Side-chain swaps in a minibinder against a Pediococcus acetyltransferase

A phenylalanine flanked by acidic residues sits in a loop of the target, a GNAT family N-acetyltransferase from Pediococcus. Its oily ring and charged neighbours offer two kinds of chemistry to a binder, here a helical minibinder of 77 residues. Every structure and every change in binding described below is computed, and none is measured.

Target sequence: MEAKMVRGATGPVYMDALEIRKKVFIEEQGIDPALEFDENEDFFTYFVGYDEAKPIVTARARRVDDDTWVVQRVATKTGYRRHGLARDLFEFIEAQAVKMNIKKIKLHAQESAEPFYFAMNYERVSGPEMEAGIVHYWMEKAI

Starting binder sequence: QLPYLDESMSEAEKEELARQYAAEIEKLLAEFERRAKTDPEAAKLYEFFKRLRRNAGGSVSRLERTYFLSLRFMPPQ

Co-folded model of the target and the binder:
């Protein structure tokens, strides 16, 4: 898998991230576009993983403290979710975070996604929080 | 389709591209508006992209985003 990143909401890597988010969050999950594509788009670094030049997995990250990234909008195209591609993208994200002197990554995981993050050595650090009818937990990893 | 914004472009080139994005967005908005008359999902997209266009002003990077999103959300004929 090839991975690419871009800082800010511009260019072809960002547009590839948007296409994945559209298919997964809007078309598949029915999220309102106004909620999915908010005014904060410019503040993130975008990551896209490619399989045979096709964009298939994405996430975004931004610094929230001196040494912490928050990762959001993790999405994998239908048909690619059982191929370890999201794990490979997270390895790339963590490597980039280290280069930028980030010491910790955190994310707000749906309950159903916790096994994926546990397998990558993330830890649950909050109690349950209800969001849009789905239980979520803050999870984090020291890197 | 129009090219992506490139950091090596001159200010004059960026200004021209911004005008081109704005013109294409107006065409796409007109198509969303037409479909909105019979399709509630197109009506949601019309209102969303209309707001996104308004908020972009003259910013070439925000116009780029608006253009490519509008193009990608347009259902195929």
């Amino acid at each position: 898998m090839e991975a690419k990143m871009v800082r800010g909401a511009t260019g072809p890597v960002y547009m590839d991230a948007l296409e994945i988010r559209k298919k997964v969050f809007i078309e598949e999950q029915g999220i309102d576009p106004a909620l999915e594509f908010d005014e904060n788009e410019d503040f993130f670094t975008y990551f896209v993983g490619y399989d045979e030049a096709k964009p298939i997995v994405t996430a975004r990250a931004r610094r929230v403290d001196d040494d912490t990234w928050v990762v959001q909008r993790v999405a994998t195209k239908t048909g690619y979710r059982r191929h370890g591609l999201a794990r490979d993208l997270f390895e790339f994200i963590e490597a980039q975070a280290v280069k930028m002197n980030i010491k910790k990554i955190k994310l707000h995981a749906q309950e159903s996604a916790e096994p994926f993050y546990f397998a990558m050595n993330y830890e649950r650090v909050s109690g349950p929080e209800m969001e849009a009818g789905i239980v979520h937990y803050w999870m984090e990893k020291a890197i | 389709q129009l090219p992506y914004l490139d950091e090596s472009m001159s200010e004059a080139e960026k200004e021209e591209l911004a005008r081109q994005y704005a013109a294409e967005i107006e065409k796409l908005l007109a198509e969303f508006e037409r479909r909105a008359k019979t399709d509630p999902e197109a009506a949601k997209l019309y209102e969303f992209f209309k707001r996104l266009r308004r908020n972009a002003g003259g910013s070439v990077s925000r116009l780029e985003r608006t253009y490519f999103l509008s193009l990608r959300f347009m259902p195929p004929q």

Each trial makes its swaps in the best design so far and is compared with it. At first that is the starting design, which has no reliable predicted placement on the target.

Trial 1 puts valine in place of Thr66 and arginine in place of Phe68, both in the binder's third helix. This variant is thought to leave the binder less able to bind the target. Neither version has a dependable placement, so contacts cannot say whether losing a hydroxyl or trading a ring for a charge matters more. The starting design stays.

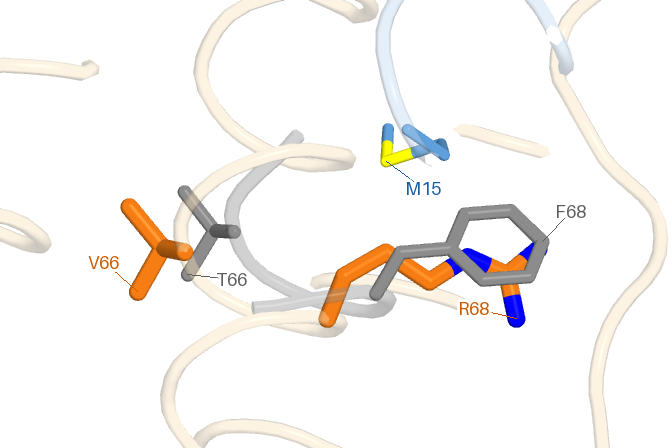
Arginine in place of Phe68 and valine in place of Thr66, with old side chains gray, new ones orange and target Met15 blue. Throughout, dashed lines are the polar contacts of just the one model drawn; some don't hold up in repeat predictions, and the text doesn't count them.

Trial 2 puts alanine in place of Glu64 and arginine in place of Phe73, again in the third helix. The pair seems to diminish predicted affinity. It makes the helix more positive and removes a ring, but the binder's position remains too uncertain to explain the result. Both swaps are dropped.

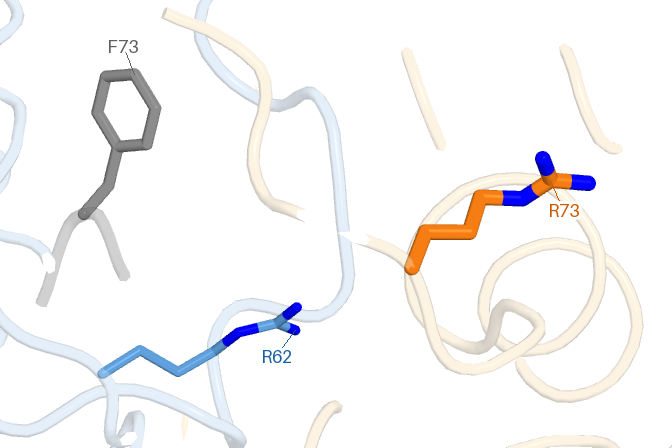
Arginine in place of Phe73, with the target's Arg62 drawn and the old binder laid onto the new pose.

Trial 3 puts leucine in place of Tyr4, in the binder's opening loop, and glutamate in place of Phe73. Predicted binding after these swaps is reduced, tentatively. Two aromatic side chains go at once, and there is still no trustworthy interface to interpret. Neither swap is kept.

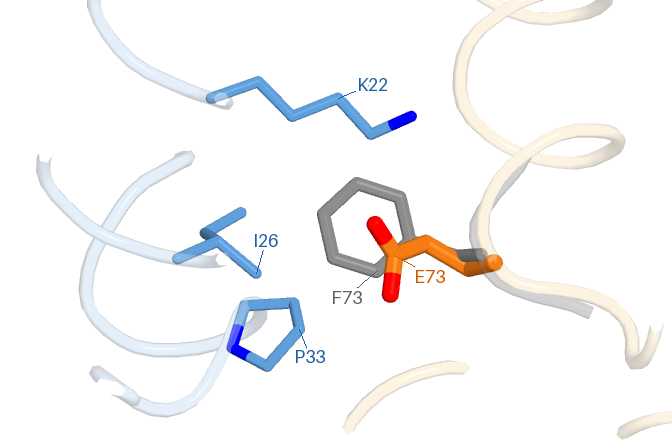
Glutamate in place of Phe73, with target Lys22, Ile26 and Pro33 drawn and the old binder laid onto the new pose.

Trial 4 puts isoleucine in place of Tyr4 and, in the second helix, leucine in place of Phe48. Binding afterward is predicted to be weaker. Both swaps exchange a ring for a smaller, branched hydrocarbon, and without a settled placement neither can be blamed. The starting design stands.

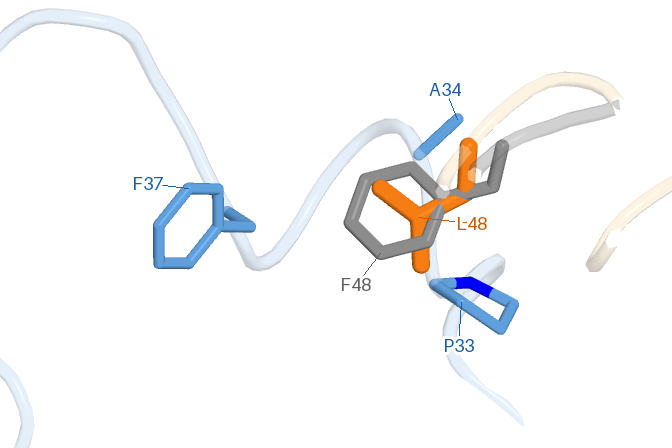
Leucine in place of Phe48, with target Pro33, Ala34 and Phe37.

Trial 5 repeats leucine in place of Phe48, now with methionine in place of Arg72 in the third helix. This variant is expected to be far better able to bind the target, and it takes up a well-defined position. The binder's Leu48 rests against Pro33 and Ala34 in the target's loop, while Met72 lies against Leu18, Glu19 and Lys22 on a target helix.

A flexible, uncharged methionine plausibly suits that leucine and the hydrocarbon stems of its neighbours, whereas arginine could be repelled by target Lys22. Neither swap is tested alone, although trial 4 shows that Leu48 does not guarantee a gain. Both are carried forward.

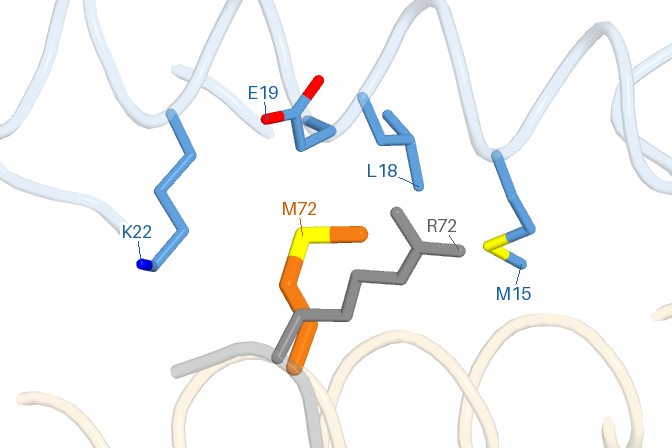
Methionine in place of Arg72, with target Met15, Leu18, Glu19 and Lys22.

Trial 6 puts glutamate in place of Ala23 and proline in place of Lys37, both in the binder's first helix. The swaps seem to leave predicted affinity intact. Neither position has a lasting contact with the target before or after, which may explain why even a helix-breaking proline is tolerated. Elsewhere, the binder's Glu64 takes over from Arg65 against target Met15. The swaps are not kept.

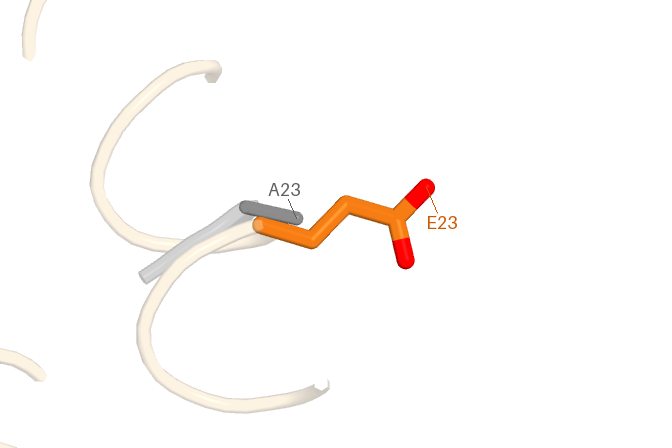
Glutamate in place of Ala23, with no target residue near enough to draw.

Trial 7 puts tyrosine in place of Leu5 in the opening loop, serine in place of Glu64 and isoleucine in place of Phe68. Modelled binding after these swaps is greatly reduced. The binder's Glu64 hydrogen bonds to target Thr10 and the backbone of Gly11, while the shorter serine only grazes Thr10. Ile68 keeps the contact that phenylalanine makes with target Met15, and Tyr5 turns a faint contact with Thr10 into a backbone hydrogen bond.

The binder's Arg65 also leaves target Tyr14 and Met15 for Glu41, and Met72 gains a backbone hydrogen bond to target Lys22. Losing the glutamate's bonds is a plausible cost, though the swaps cannot be separated. All are dropped.

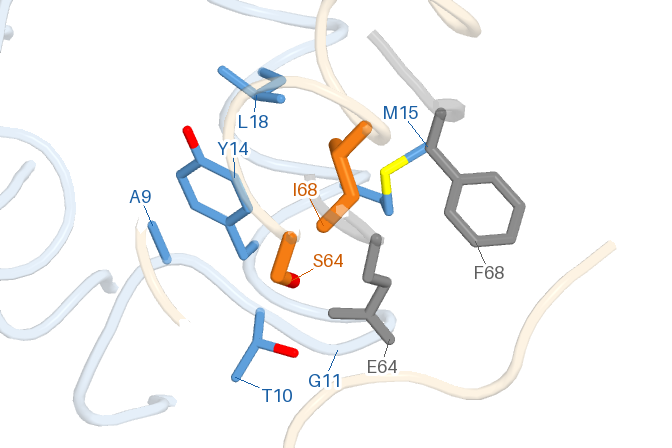
Isoleucine in place of Phe68 and serine in place of Glu64, with target Ala9, Thr10, Gly11, Tyr14, Met15 and Leu18.

Trial 8 puts isoleucine in place of Leu5 and, in the first helix, lysine in place of Arg34. Binding afterward is computed to be about the same. Both swaps conserve their chemistry: position 5 still just brushes target Thr10, and position 34 still has no persistent partner. The binder's Arg65 loses contact with target Met15 at no evident cost. The best design so far is unchanged.

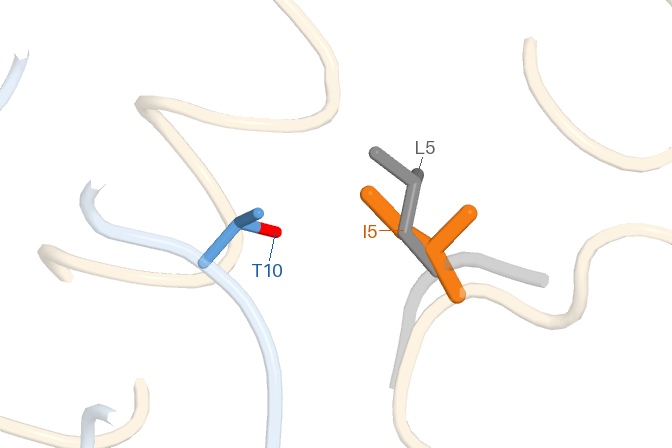
Isoleucine in place of Leu5, with target Thr10.

Trial 9 puts asparagine in place of Lys44 and arginine in place of Asn55 in the second helix, and methionine in place of Ser61 in the third. This variant is thought to leave the binder better able to bind the target. Asn44 hydrogen bonds to target Asp32, where lysine has no stable contact. Arg55 lies along target Glu39 and forms a salt bridge with it, where asparagine hardly reaches. Met61 settles against target Thr10, where serine only skims Ala9 and Thr10.

Polar partners for an acidic loop and a longer reach toward the threonine could each contribute. All three swaps are carried forward.

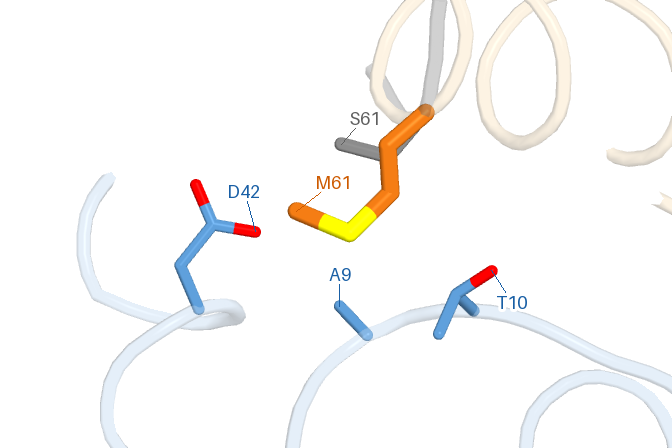
Methionine in place of Ser61, with target Ala9, Thr10 and Asp42.

Trial 10 puts aspartate in place of Glu7 in the opening loop and valine in place of Thr66. The pair seems to enhance predicted affinity, yet neither position holds a contact with the target before or after. Elsewhere, the binder's Leu48 extends onto target Phe37 and Asp38, and its Arg51 gains a salt bridge with Asp38. Its Arg55 gives up target Glu39, and its Arg65 leaves target Ala9.

A small shift in how the helices sit is possible, but the contacts do not show how these swaps would cause it. Both are kept, including the valine that was part of a losing pair in trial 1.

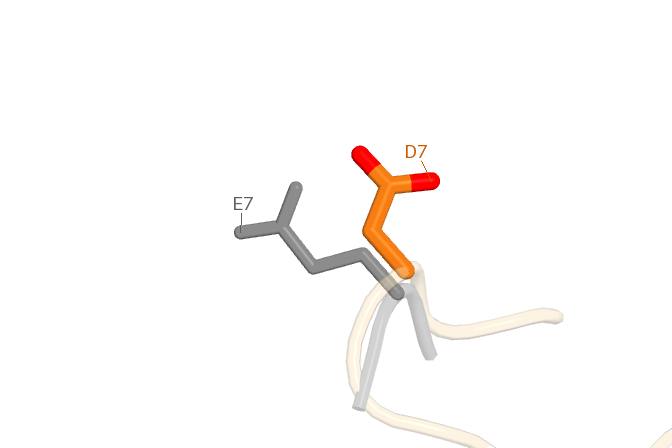
Aspartate in place of Glu7, with no target residue near enough to draw.

Trial 11 puts methionine in place of Tyr4 and phenylalanine in place of both Leu48 and Leu52 in the second helix. Predicted binding after these swaps is sharply reduced, and the binder loses its defined placement. In the best design so far, Tyr4 covers target Gly11, Pro12 and Met15. Leu48 fits against target Pro33, Ala34, Phe37 and Asp38, while Leu52 just reaches the last two. The added rings may crowd that loop, and methionine lacks tyrosine's flat face. The swaps are discarded.

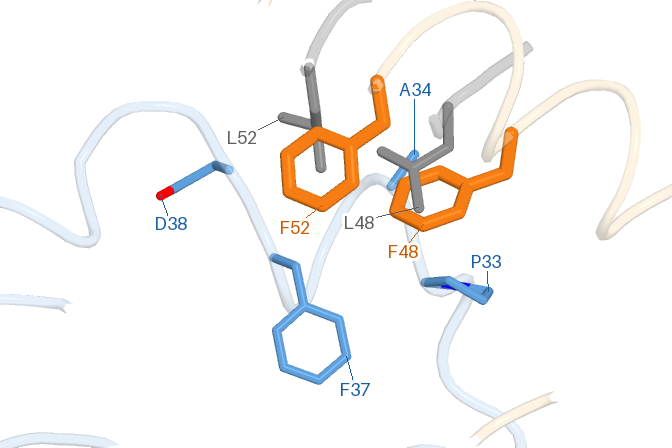
Phenylalanine in place of Leu48 and Leu52, with target Pro33, Ala34, Phe37 and Asp38.

Trial 12 puts isoleucine in place of Leu45 in the second helix and methionine in place of Glu64. Binding afterward is predicted to be much weaker, with no reliable placement. Before the swaps, Leu45 leans on target Pro33, and Glu64 touches target Met15 while hydrogen bonding to Thr10 and Gly11. Methionine cannot reproduce those bonds, which echoes trial 7, although isoleucine's branching near the backbone may also disturb the fit. Neither is kept.

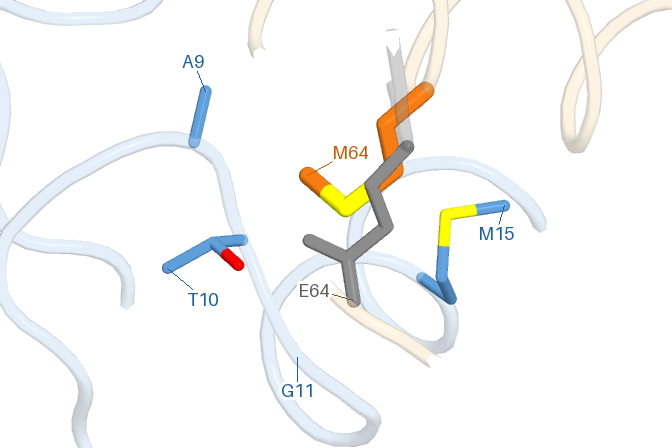
Methionine in place of Glu64, with target Ala9, Thr10, Gly11 and Met15.

Trial 13 puts tyrosine in place of Asn44, valine in place of Leu48 and, in the third helix, asparagine in place of Arg62. This variant is expected to be far less able to bind the target. Tyr44 keeps the hydrogen bond to target Asp32, adds one to the backbone of Ala34 and touches Pro33. However, Val48 loses leucine's hold on the loop, and Asn62 loses arginine's salt bridge with target Asp42.

The binder's Leu45 also leaves target Pro33, and its Arg51 and Arg55 lose salt bridges with target Asp38, while Arg65 regains target Met15. The lost packing and charge pairing probably outweigh the gains. All three swaps are dropped.

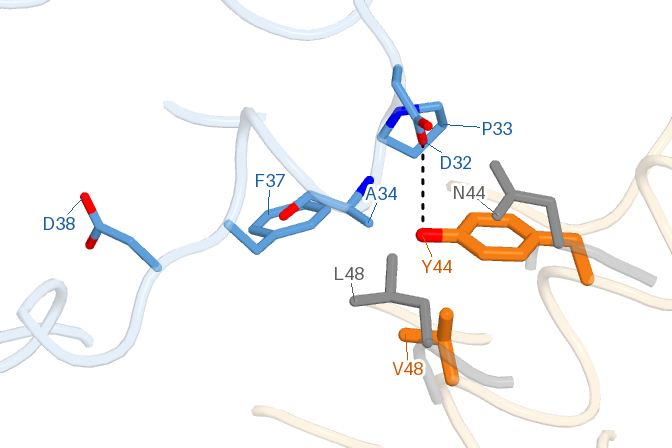
Tyrosine in place of Asn44 and valine in place of Leu48, with target Asp32, Pro33, Ala34, Phe37 and Asp38.

Trial 14 puts phenylalanine in place of Tyr4 and asparagine in place of Phe73. The pair seems to diminish predicted affinity severely, and the binder's position becomes uncertain. Its Phe73 normally nestles among target Lys22, Ile26, Pro33 and Phe37, a largely oily patch that a small polar amide would fill poorly. That is the larger chemical change, but every replacement of Tyr4 also comes in a losing variant, so its hydroxyl may matter. Neither swap is kept.

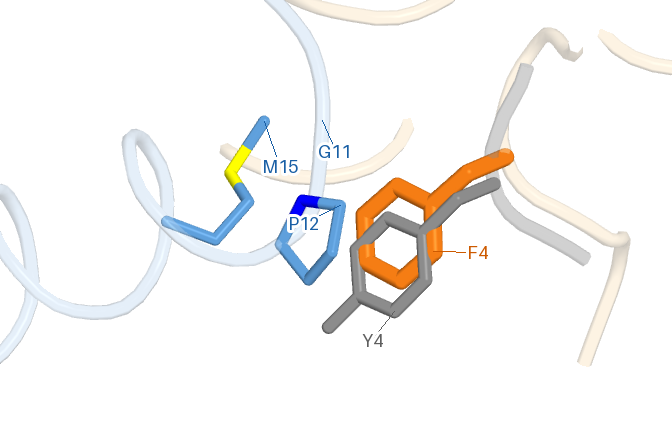
Phenylalanine in place of Tyr4, with target Gly11, Pro12 and Met15.

Trial 15 puts phenylalanine in place of Leu48, asparagine in place of Gly58 in the loop before the third helix, and glutamine in place of Met61. Computed binding after these swaps is greatly reduced. Phe48 still meets target Pro33, Ala34 and Phe37 but no longer Asp38. The polar Gln61 loses methionine's contact with target Thr10, and position 58 has no lasting contact either way.

The binder also loses Arg51's salt bridge with target Asp38 and Glu64's contact with target Met15, while Arg65 trades target Glu41 for a salt bridge with Asp42. The bulkier ring may displace its neighbours, though the glutamine could share the blame. The swaps are dropped.

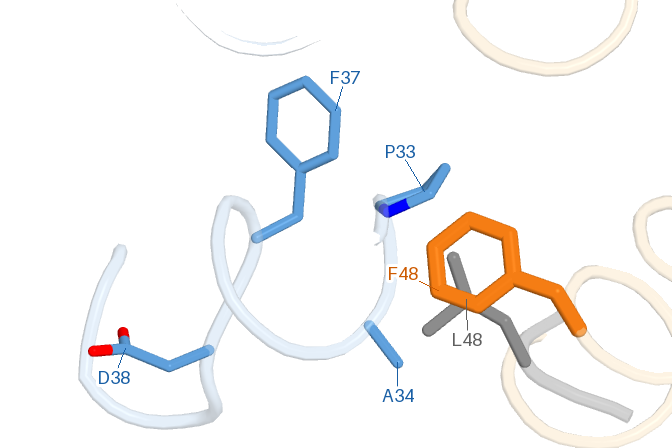
Phenylalanine in place of Leu48, with target Pro33, Ala34, Phe37 and Asp38.

Trial 16 repeats asparagine in place of Gly58, with tyrosine in place of Phe68. Binding afterward is predicted to be about the same. Tyrosine's ring rests on target Met15 as phenylalanine's does, and position 58 again finds no partner. This suggests that the loss in trial 15 comes from position 48, position 61 or both. Neither swap is adopted.

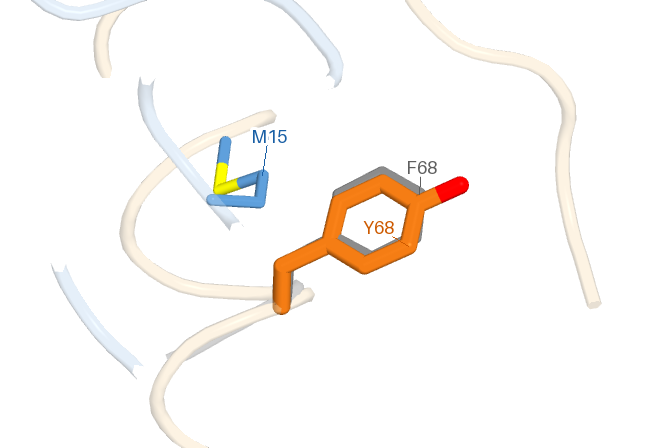
Tyrosine in place of Phe68, with target Met15.

The best design overall comes from trial 10. It carries Asp7, Asn44, Leu48, Arg55, Met61, Val66 and Met72, has a confidently modelled interface, and is predicted to bind far better than the start.

Final binder sequence: QLPYLDDSMSEAEKEELARQYAAEIEKLLAEFERRAKTDPEAANLYELFKRLRRRAGGSVMRLERVYFLSLMFMPPQ

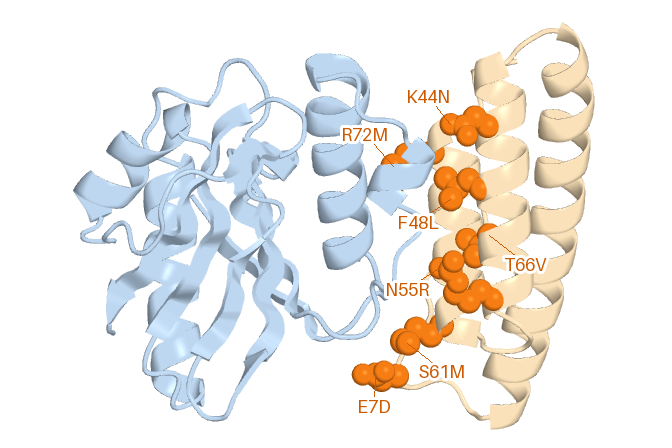
The whole final complex, with the target pale blue, the binder pale orange and the side chains that differ from the start as orange spheres.

The predictions favor a binder with a hydrophobic core to its interface. Leu45 and Leu48 meet the target's loop around Pro33, Leu69 and Phe73 span from target Phe37 to the neighbouring helix, and an uncharged Met72 lies beside target Leu18 and Lys22. Target Met15 is covered by rings, from Tyr4 and from either phenylalanine or tyrosine at position 68. Around this core, they favor Glu64 hydrogen bonding to target Thr10 and Gly11, Met61 against Thr10, and Asn44 bonded to target Asp32. Arginines suit the target's acidic stretch, with Arg51 and Arg55 paired to Asp38, Arg62 paired to Asp42, and Arg65 lying against Glu41 and Tyr14.

Because the swaps come in groups, the warnings are inferences. The predictions argue against a side chain larger or smaller than leucine at binder position 48, a polar or charged one at 73, and the replacement of Tyr4, Arg62 or Glu64. Swaps away from the interface mostly change little in predicted binding, though they can alter contacts elsewhere.